Designing a minibinder for a TetR family regulator

How can a small protein hold on to a surface crowded with charges? The site on this target, a TetR family transcriptional regulator from Hydrogenobacter thermophilus, is mostly helical, with leucines and tyrosines scattered among acidic and basic residues. A binder must cover the greasy parts while repaying polar groups for the water they lose. All structures and outcomes here are computed, and none is measured.

Target sequence: MSKKQLGEYTRRSIILTAKRLFVEKGYFNTSMRDIAKEAGVSTGALYHHFKSKEEIASEIYRETVEKIKERLETALRKGKGTKEKITGIIRELLILAEEDRYTMEYALYVKHREILDVPVCSTEPMELLKKFCRKEINKGRIRDIDPELCAVCITAAPVRLMQLKWDGVIKDPLTSYAGSLGECVWRSLSP

Starting binder, 65 residues: MEKVVKFVEKELKETKNKKTKKAILDLFEDFKKLAKNLLKNGQKEEYKEIAKLFIAEVKKEVKKD

Backbone model:
């Protein structure tokens, strides 16, 4: 309708609004009308940008995957050795969870298998981690372990810590745990 | 958020067109709601992104006059 409802600000506000609603109310409990109303746009403007709720969820998912992948790539580039790369991965995931909570909640709690055609476990970030683990295992810098299990060891503890933080069980900033958690994970994986 | 508020106040003061003022105010109300939720939940990077887009959108509204 109006040019403001067709522009990039409007498109982005729809995505951010939808992500919040999907996380807070649940994907199936959120309608296109709910999203339009909460974003302050007409349903016509919403449909100009997105054909369906599934399209919105798919774009949120792709953005979520890209943000996680970028954090992992940063840690892998900056770390000088295997321990520093592992600790860096943990730190970057905790930073993302602290600075972009809805993105991490969307990744962990929205039932993507029921919404989208792609398995969550086979996404680019997990493949990047498995490739890193495989390389370090083959070089003897990580102990002899299934590369899939290695990737799980690196990610499971920070993910659970995020959940405990969001549930109110822990109060400290997530990033304050990065060093200690990195040390624990390294001790479990070192040769 | 203080910088965005000051920006909007300046633009409203300098803008005389009644329709343009209403458009800016409507945009600002939508922005404030979204920004409040983002900041409440620690979504600082998403706040920075949407604030930049908001400022650009207001400038477009001003230039239409």
């Amino acid at each position: 309708m109006s040019k403001k409802q067709l522009g990039e600000y409007t498109r982005r506000s729809i995505i951010l609004t939808a992500k919040r609603l999907f996380v807070e109310k649940g994907y199936f409990n959120t309608s296109m009308r709910d999203i339009a109303k909460e974003a302050g746009v007409s349903t016509g403007a919403l449909y100009h940008h997105f054909k369906s709720k599934e399209e919105i969820a798919s774009e949120i998912y792709r953005e979520t995957v890209e943000k996680i992948k970028e954090r992992l790539e940063t840690a892998l580039r900056k770390g000088k050795g295997t321990k520093e790369k592992i600790t860096g991965i943990i730190r970057e995931l905790l930073i993302l969870a602290e600075e972009d909570r809805y993105t991490m909640e969307y990744a962990l709690y929205v039932k993507h298998r029921e919404i989208l055609d792609v398995p969550v476990c086979s996404t680019e970030p997990m493949e990047l981690l498995k490739k890193f683990c495989r390389k370090e295992i083959n070089k003897g810098r990580i102990r002899d372990i299934d590369p899939e299990l290695c990737a799980v060891c690196i990610t499971a503890a920070p993910v659970r810590l995020m959940q405990l933080k969001w549930d109110g069980v822990i109060k400290d900033p997530l990033t304050s745990y990065a060093g200690s958690l990195g040390e624990c994970v390294w001790r479990s994986l070192s040769p | 958020m203080e910088k965005v508020v000051k920006f909007v106040e300046k633009e409203l003061k300098e803008t005389k067109n009644k329709k343009t003022k209403k458009a800016i105010l409507d945009l600002f109300e939508d922005f404030k709601k979204l920004a409040k939720n983002l900041l409440k939940n620690g979504q600082k990077e998403e706040y920075k992104e949407i604030a930049k887009l908001f400022i650009a959108e207001v400038k477009k509204e001003v230039k239409k006059d």

Each round makes substitutions in the template, which is the best binder so far.

1. With Gln43His/Phe54Leu, does the binder become less sticky toward the target? Yes, far less, the prediction says. In the template, loop residue Gln43 hydrogen-bonds to the target's Asp100 and touches its Tyr102, while Phe54 in helix 3 lies against its Tyr9. The variant has no dependable pose, so the damage cannot be traced to either position. The template stays.

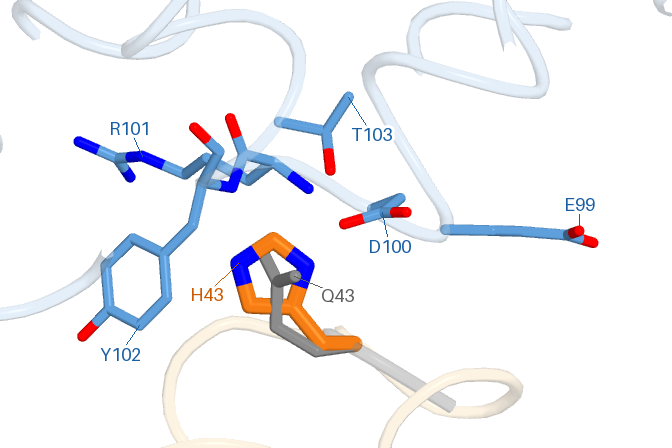
Gln43His overlaid on the template's pose near target Asp100 and Tyr102, with the old side chain gray, the new one orange and target residues blue. The close-ups each come from a single predicted structure, whose polar contacts are dashed; some don't hold up in repeat predictions, and the text doesn't count them.

2. How would you describe the impact of Gln43Asn/Glu46Asp on binding? Positive, according to the model. Asn43 trades the bond to target Asp100 for hydrogen bonds to the backbone of target Arg101 and Tyr102. In helix 3, Asp46 keeps the salt bridges to target Lys19 and Lys67 but stops pressing against Asp100. Shorter side chains may fit this corner better. The pair enters the template.

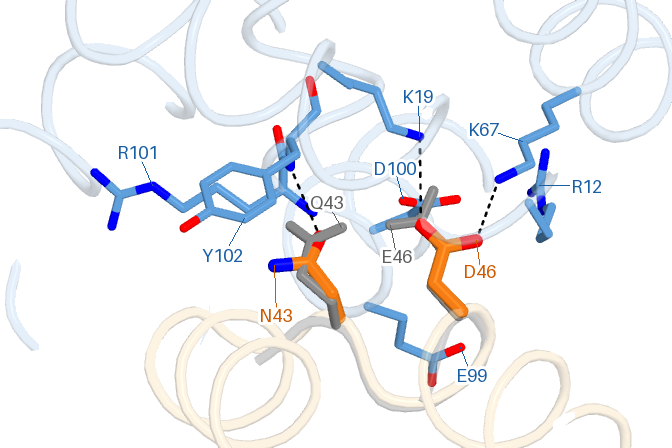
Gln43Asn/Glu46Asp with target Lys19, Lys67, Asp100, Arg101 and Tyr102.

3. What does Leu27Lys/Asp46Leu do to recognition of the target? Predicted recognition suffers badly, and no reliable complex emerges. Leu27 in helix 2 had rested against target Tyr9, and Asp46 had paired with two target lysines. Adding charge at a greasy contact and removing it from salt bridges could each be costly. Both are discarded.

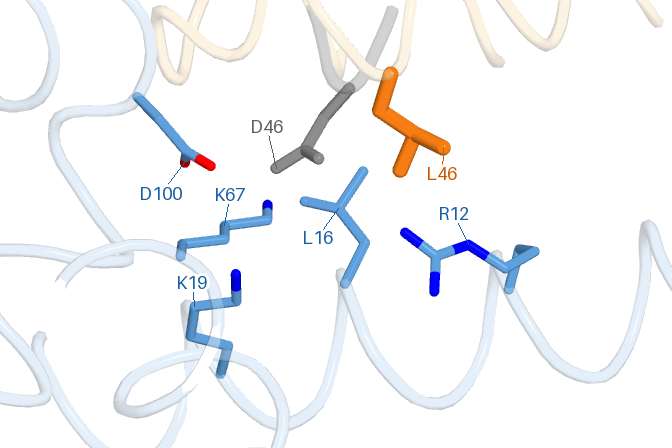
Asp46Leu with target Leu16, Lys19 and Lys67.

4. What is the expected effect of Glu49Ile/Glu57Ile? It is expected to diminish binding. Both lie in helix 3. Ile57 adds target Leu6 to the existing Tyr9 contact, but Ile49 gives up the salt bridge to target Arg12 and finds no lasting partner. Binder Phe31 also loses its hold on the tyrosine. The extra hydrophobic contact apparently cannot cover these losses, and the template stands.

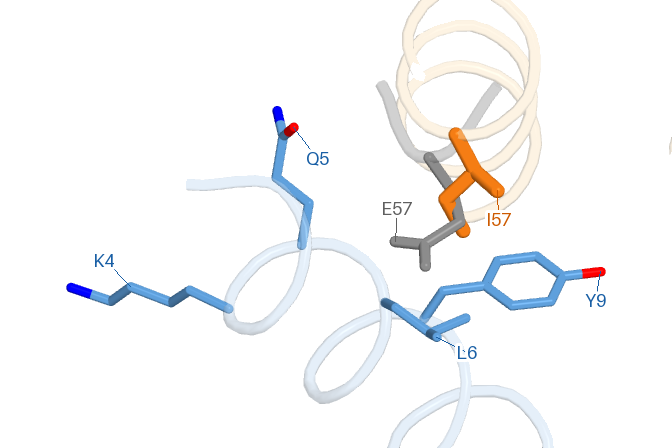
Glu57Ile with target Leu6 and Tyr9.

5. Does Glu29Lys/Asp46Glu make the binder less sticky? No, it is modelled as about equally sticky. Position 29 in helix 2 has no persistent target contact with either charge. Glu46 keeps both lysine salt bridges, touches target Asp100 again and hydrogen-bonds to target Thr103. Either acid seems to serve here, and the template keeps Glu29 and Asp46.

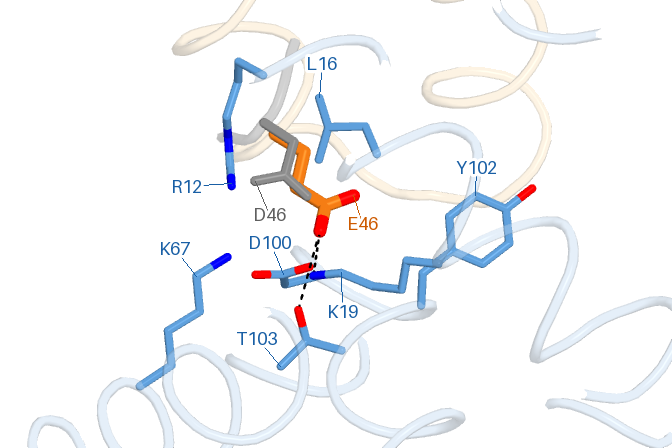
Asp46Glu with target Lys19, Lys67, Asp100 and Thr103.

6. How would you describe the impact of Leu34Phe/Lys44Leu? Strongly negative in the prediction. Leu34 in helix 2 sits against target Ser13 and Leu16, whereas Phe34 leaves Leu16 for Ala39. Position 44, which only grazed target Glu99, gains a backbone hydrogen bond to it, but binder Phe31 and Leu38 lose tyrosine contacts. The bulky ring may unseat helix 2, though it is not tested alone. Neither substitution is kept.

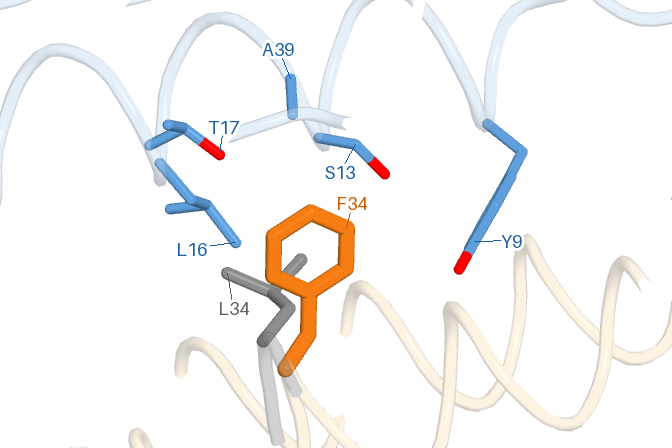
Leu34Phe with target Ser13, Leu16 and Ala39.

7. How well does the Asn37Leu/Asn41His variant recognise the target? Less well, by the computation. In helix 2, Leu37 meets target Arg20 as asparagine did. His41 exchanges a hydrogen bond to target Tyr102 for bonds to target Arg101 and Glu105. These contacts do not explain the decline, and the template is unchanged.

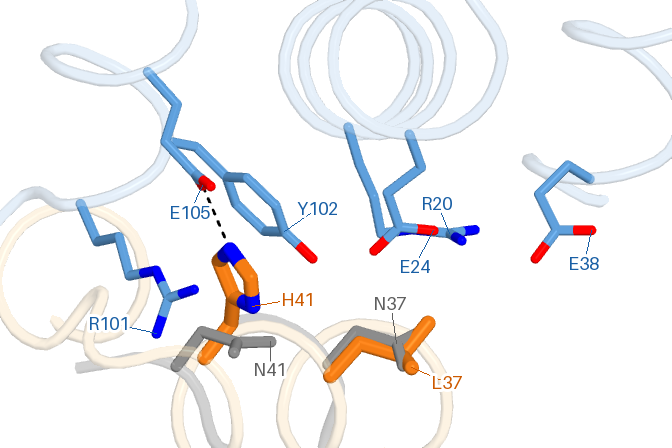
Asn37Leu/Asn41His with target Arg20, Arg101, Tyr102 and Glu105.

8. What should we expect from Phe31Tyr/Glu49Gln? Binding is expected to fall sharply, with no trustworthy pose. Phe31 in helix 2 had lain against target Tyr9, and tyrosine adds a hydroxyl there. Glutamine preserves the size of Glu49 but lacks the charge that paired with target Arg12. That bridge is a plausible casualty, as in round 4, but the pair cannot be separated. Both are dropped.

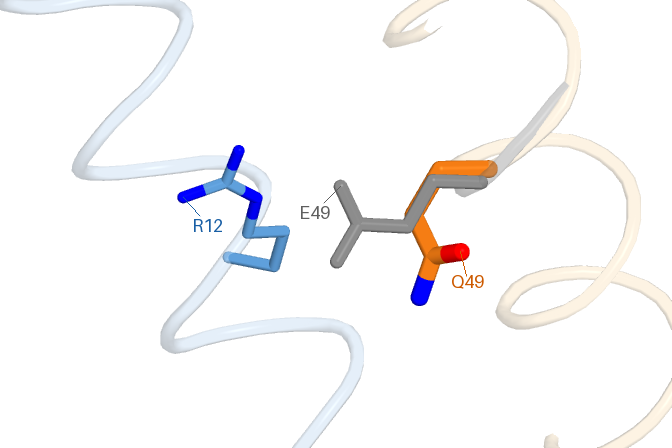
Glu49Gln overlaid on the template's pose beside target Arg12.

9. With Asn37His/Glu45Leu, is the binder less sticky? No, it is predicted to be stickier. His37 maintains the contact with target Arg20. Glu45, early in helix 3, had sat close to another acid, target Glu99, whereas Leu45 nestles against it and forms a backbone hydrogen bond. Binder Gly42 also gains a backbone bond to target Arg101. Relief of repulsion may let the chains draw closer. Both substitutions join the template.

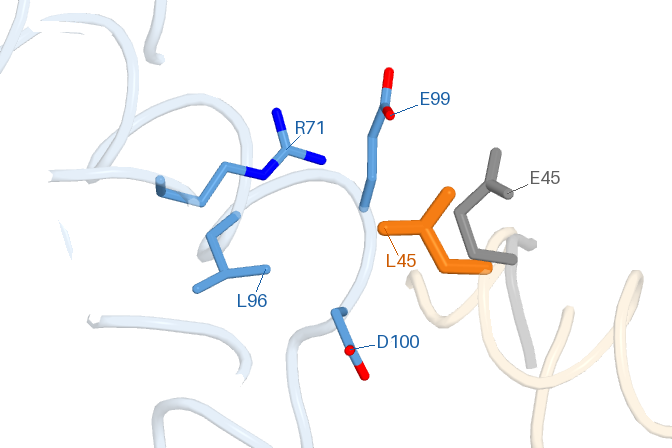
Glu45Leu with target Glu99 and Asp100.

10. What impact does Asp30Asn/Ala51Ser have on binding? A positive one, the model indicates. Asp30 in helix 2 only brushed target Tyr9 and Gly40, while Asn30 hydrogen-bonds to Tyr9 and the backbone of target Ala39. An amide can donate hydrogen bonds where a carboxylate cannot. Position 51 in helix 3 has no regular target contact before or after, though an indirect contribution remains possible. Both are carried forward.

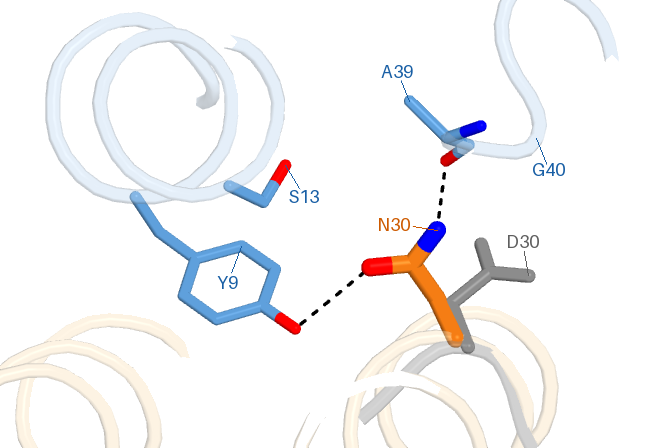
Asp30Asn with target Tyr9, Ala39 and Gly40.

11. How does Leu38Tyr/Phe54Leu affect recognition? Modelled recognition suffers. Tyr38 in helix 2 keeps the contact with target Tyr102 and reaches target Leu16, bonding to its backbone. Leu54 still touches target Tyr9, but perhaps covers it less well than a ring does, which would also fit round 1. The template stays.

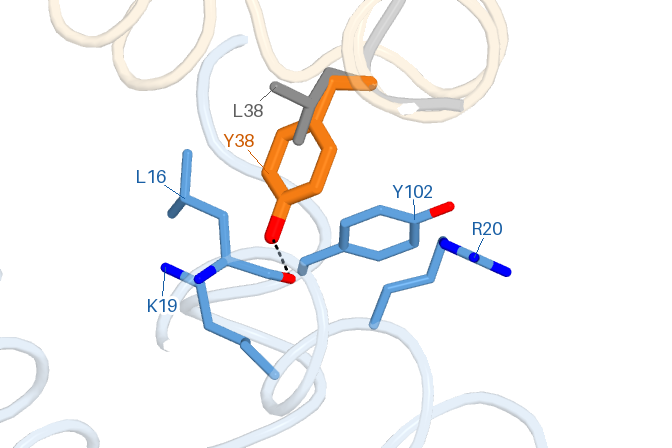
Leu38Tyr with target Leu16 and Tyr102.

12. What is the expected effect of Phe31Tyr/Asn41Arg? Essentially none is expected. Tyr31 preserves both the backbone hydrogen bond and the close contact with target Tyr9. Arg41 loses the hydrogen bond to target Tyr102 but lies against it and Arg101, despite the like charge. Tolerance of Tyr31 here shifts suspicion for round 8 toward Glu49Gln. Neither substitution is adopted.

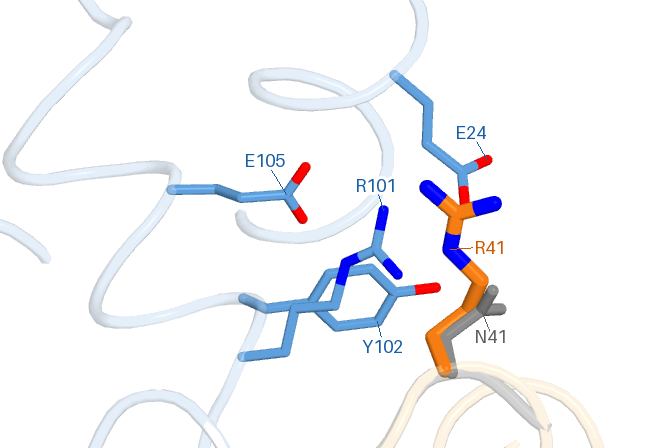
Asn41Arg with target Arg101 and Tyr102.

13. Does Phe31Glu/Lys44Ile leave the binder less sticky? Yes, much less in the prediction, which finds no credible pose. Glutamate replaces a ring beside target Tyr9 with a charge that is costly to bury. Isoleucine puts a branched side chain where the backbone of Lys44 bonds to target Glu99. Either could be responsible, and both are set aside.

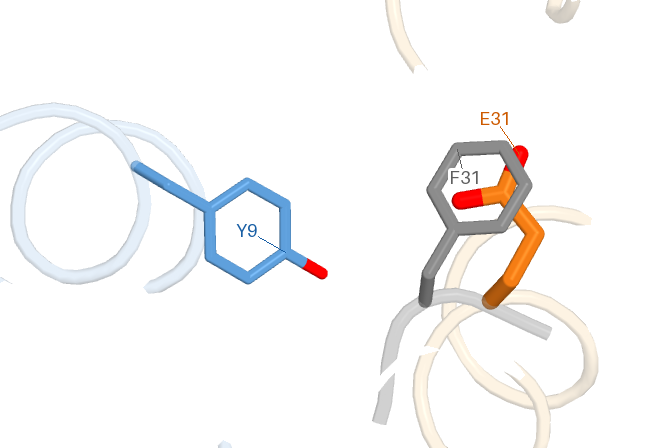
Phe31Glu overlaid on the template's pose beside target Tyr9.

14. How would you describe the impact of Asn41Lys/Lys64Leu? Negligible, as computed. Like arginine, Lys41 lies against target Arg101 and Tyr102 without the original hydrogen bond, which suggests that bond is dispensable. Binder Gly42 loses its backbone bonds at no evident net cost. Position 64, at the end of helix 3, has no lasting target contact either way. The template is retained.

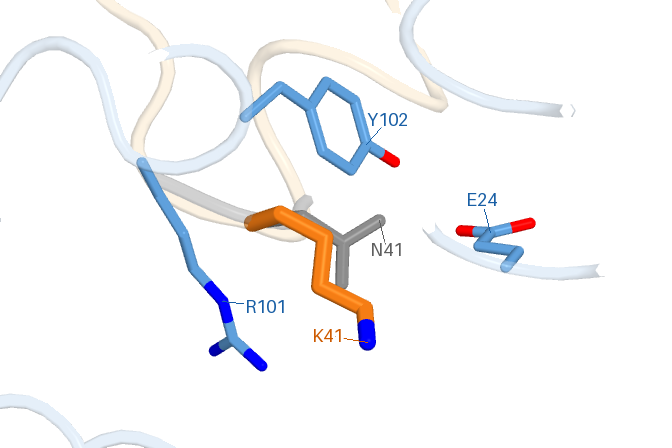
Asn41Lys with target Arg101 and Tyr102.

15. What happens to recognition with Asn43Ser/Asp46Glu? It is predicted to suffer. Ser43 only skims the target, losing the bonds to the backbone of Arg101 and Tyr102, and binder Asn41 and Gly42 lose hydrogen bonds too. Glu46 makes the same contacts as in round 5, where it was tolerated, so serine's short reach is the likelier cause. The template stands.

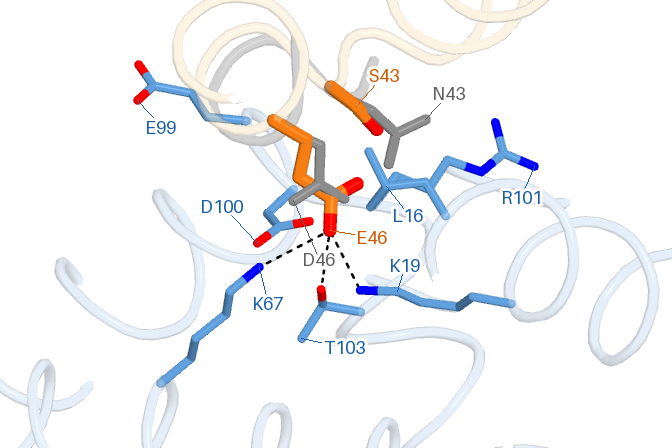
Asn43Ser/Asp46Glu with target Lys19, Lys67, Asp100, Arg101 and Thr103.

16. What should we expect from Asn43His/Leu53Val? Binding is expected to diminish greatly. His43 touches target Tyr102 but makes neither of asparagine's hydrogen bonds. Val53 in helix 3 still meets target Glu8, Tyr9 and Arg12, with a smaller side chain. Binder Lys33 also loses its salt bridge to target Glu38. Histidine may fit the loop poorly, as round 1 hints, though valine could share the blame. Neither is kept.

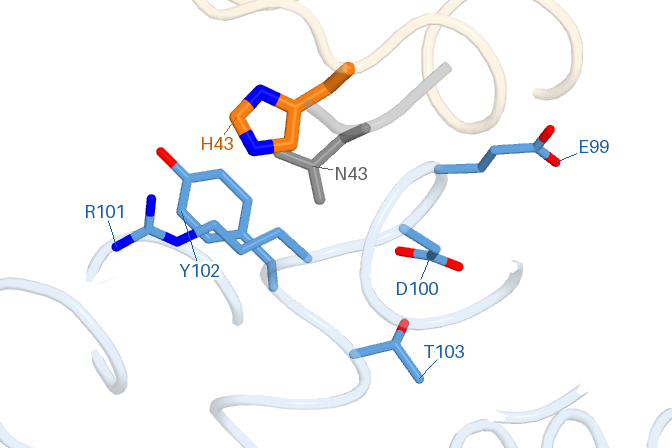
Asn43His with target Arg101 and Tyr102.

17. With Leu45Thr/Glu61Tyr, does the binder become less sticky? No, its predicted stickiness is about the same. Thr45 keeps the backbone bond to target Glu99 and leans on target Asp100 instead. Position 61 in helix 3 has no stable contact with either side chain. Being uncharged may matter more at position 45 than being greasy. The template is unchanged.

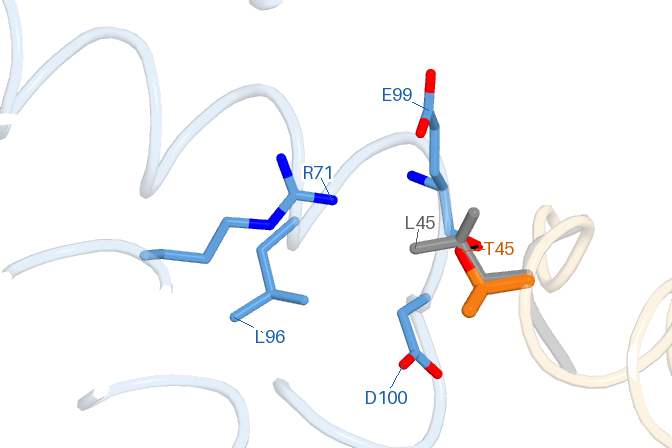
Leu45Thr with target Glu99 and Asp100.

18. How would you describe the impact of Phe31Leu/Leu34Ser? Severely negative in the model, with no convincing complex. Phe31 had covered target Tyr9, and Leu34 target Ser13 and Leu16. Shrinking both probably strips too much nonpolar surface from helix 2. Both are rejected.

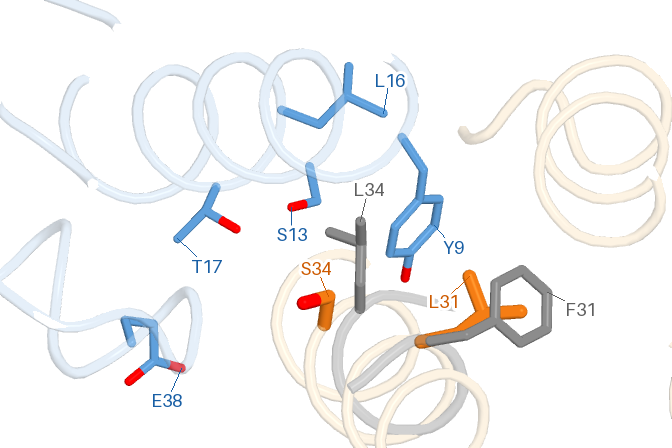
Phe31Leu/Leu34Ser overlaid on the template's pose near target Tyr9, Ser13 and Leu16.

The best design overall is the template from round 10, carrying Asp30Asn/Asn37His/Gln43Asn/Glu45Leu/Glu46Asp/Ala51Ser. It is predicted to bind far better than the starting design, with a confidently modelled interface.

Final binder: MEKVVKFVEKELKETKNKKTKKAILDLFENFKKLAKHLLKNGNKLDYKEISKLFIAEVKKEVKKD

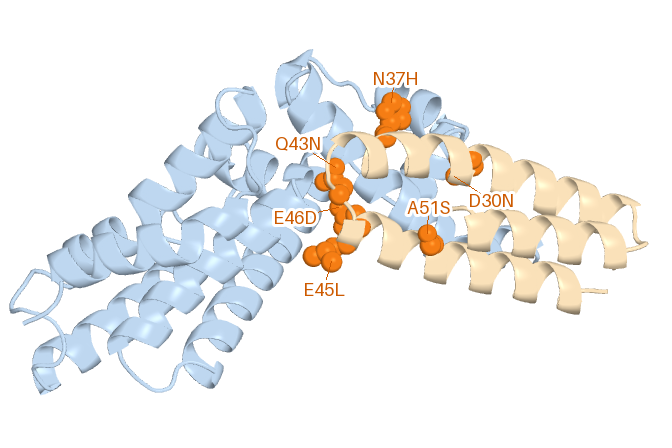
The final complex, with the target pale blue, the binder pale orange and side chains that differ from the start as orange spheres.

What does this target want from a binder? Because substitutions came in pairs, preferences at single positions are inferences. The predictions favor a largely nonpolar face over target Tyr9, Ser13 and Leu16, built from binder Leu27, Leu34, Ile50, Leu53, Phe54 and an aromatic ring at 31. At its edge they favor Asn30 for hydrogen bonding, Glu49 opposite target Arg12, and either acid at 46 opposite target Lys19 and Lys67.

Along the target stretch from Glu99 to Tyr102, they favor Asn43 bonding to the backbone and an uncharged residue at 45. Binder position 41 accepts asparagine, arginine or lysine, while 29, 61 and 64 appear permissive. The predictions argue against removing the acids at 46 and 49, putting charge at 27 or 31, resizing Leu34, shrinking Phe54, placing histidine or serine at 43, and making position 44 greasy.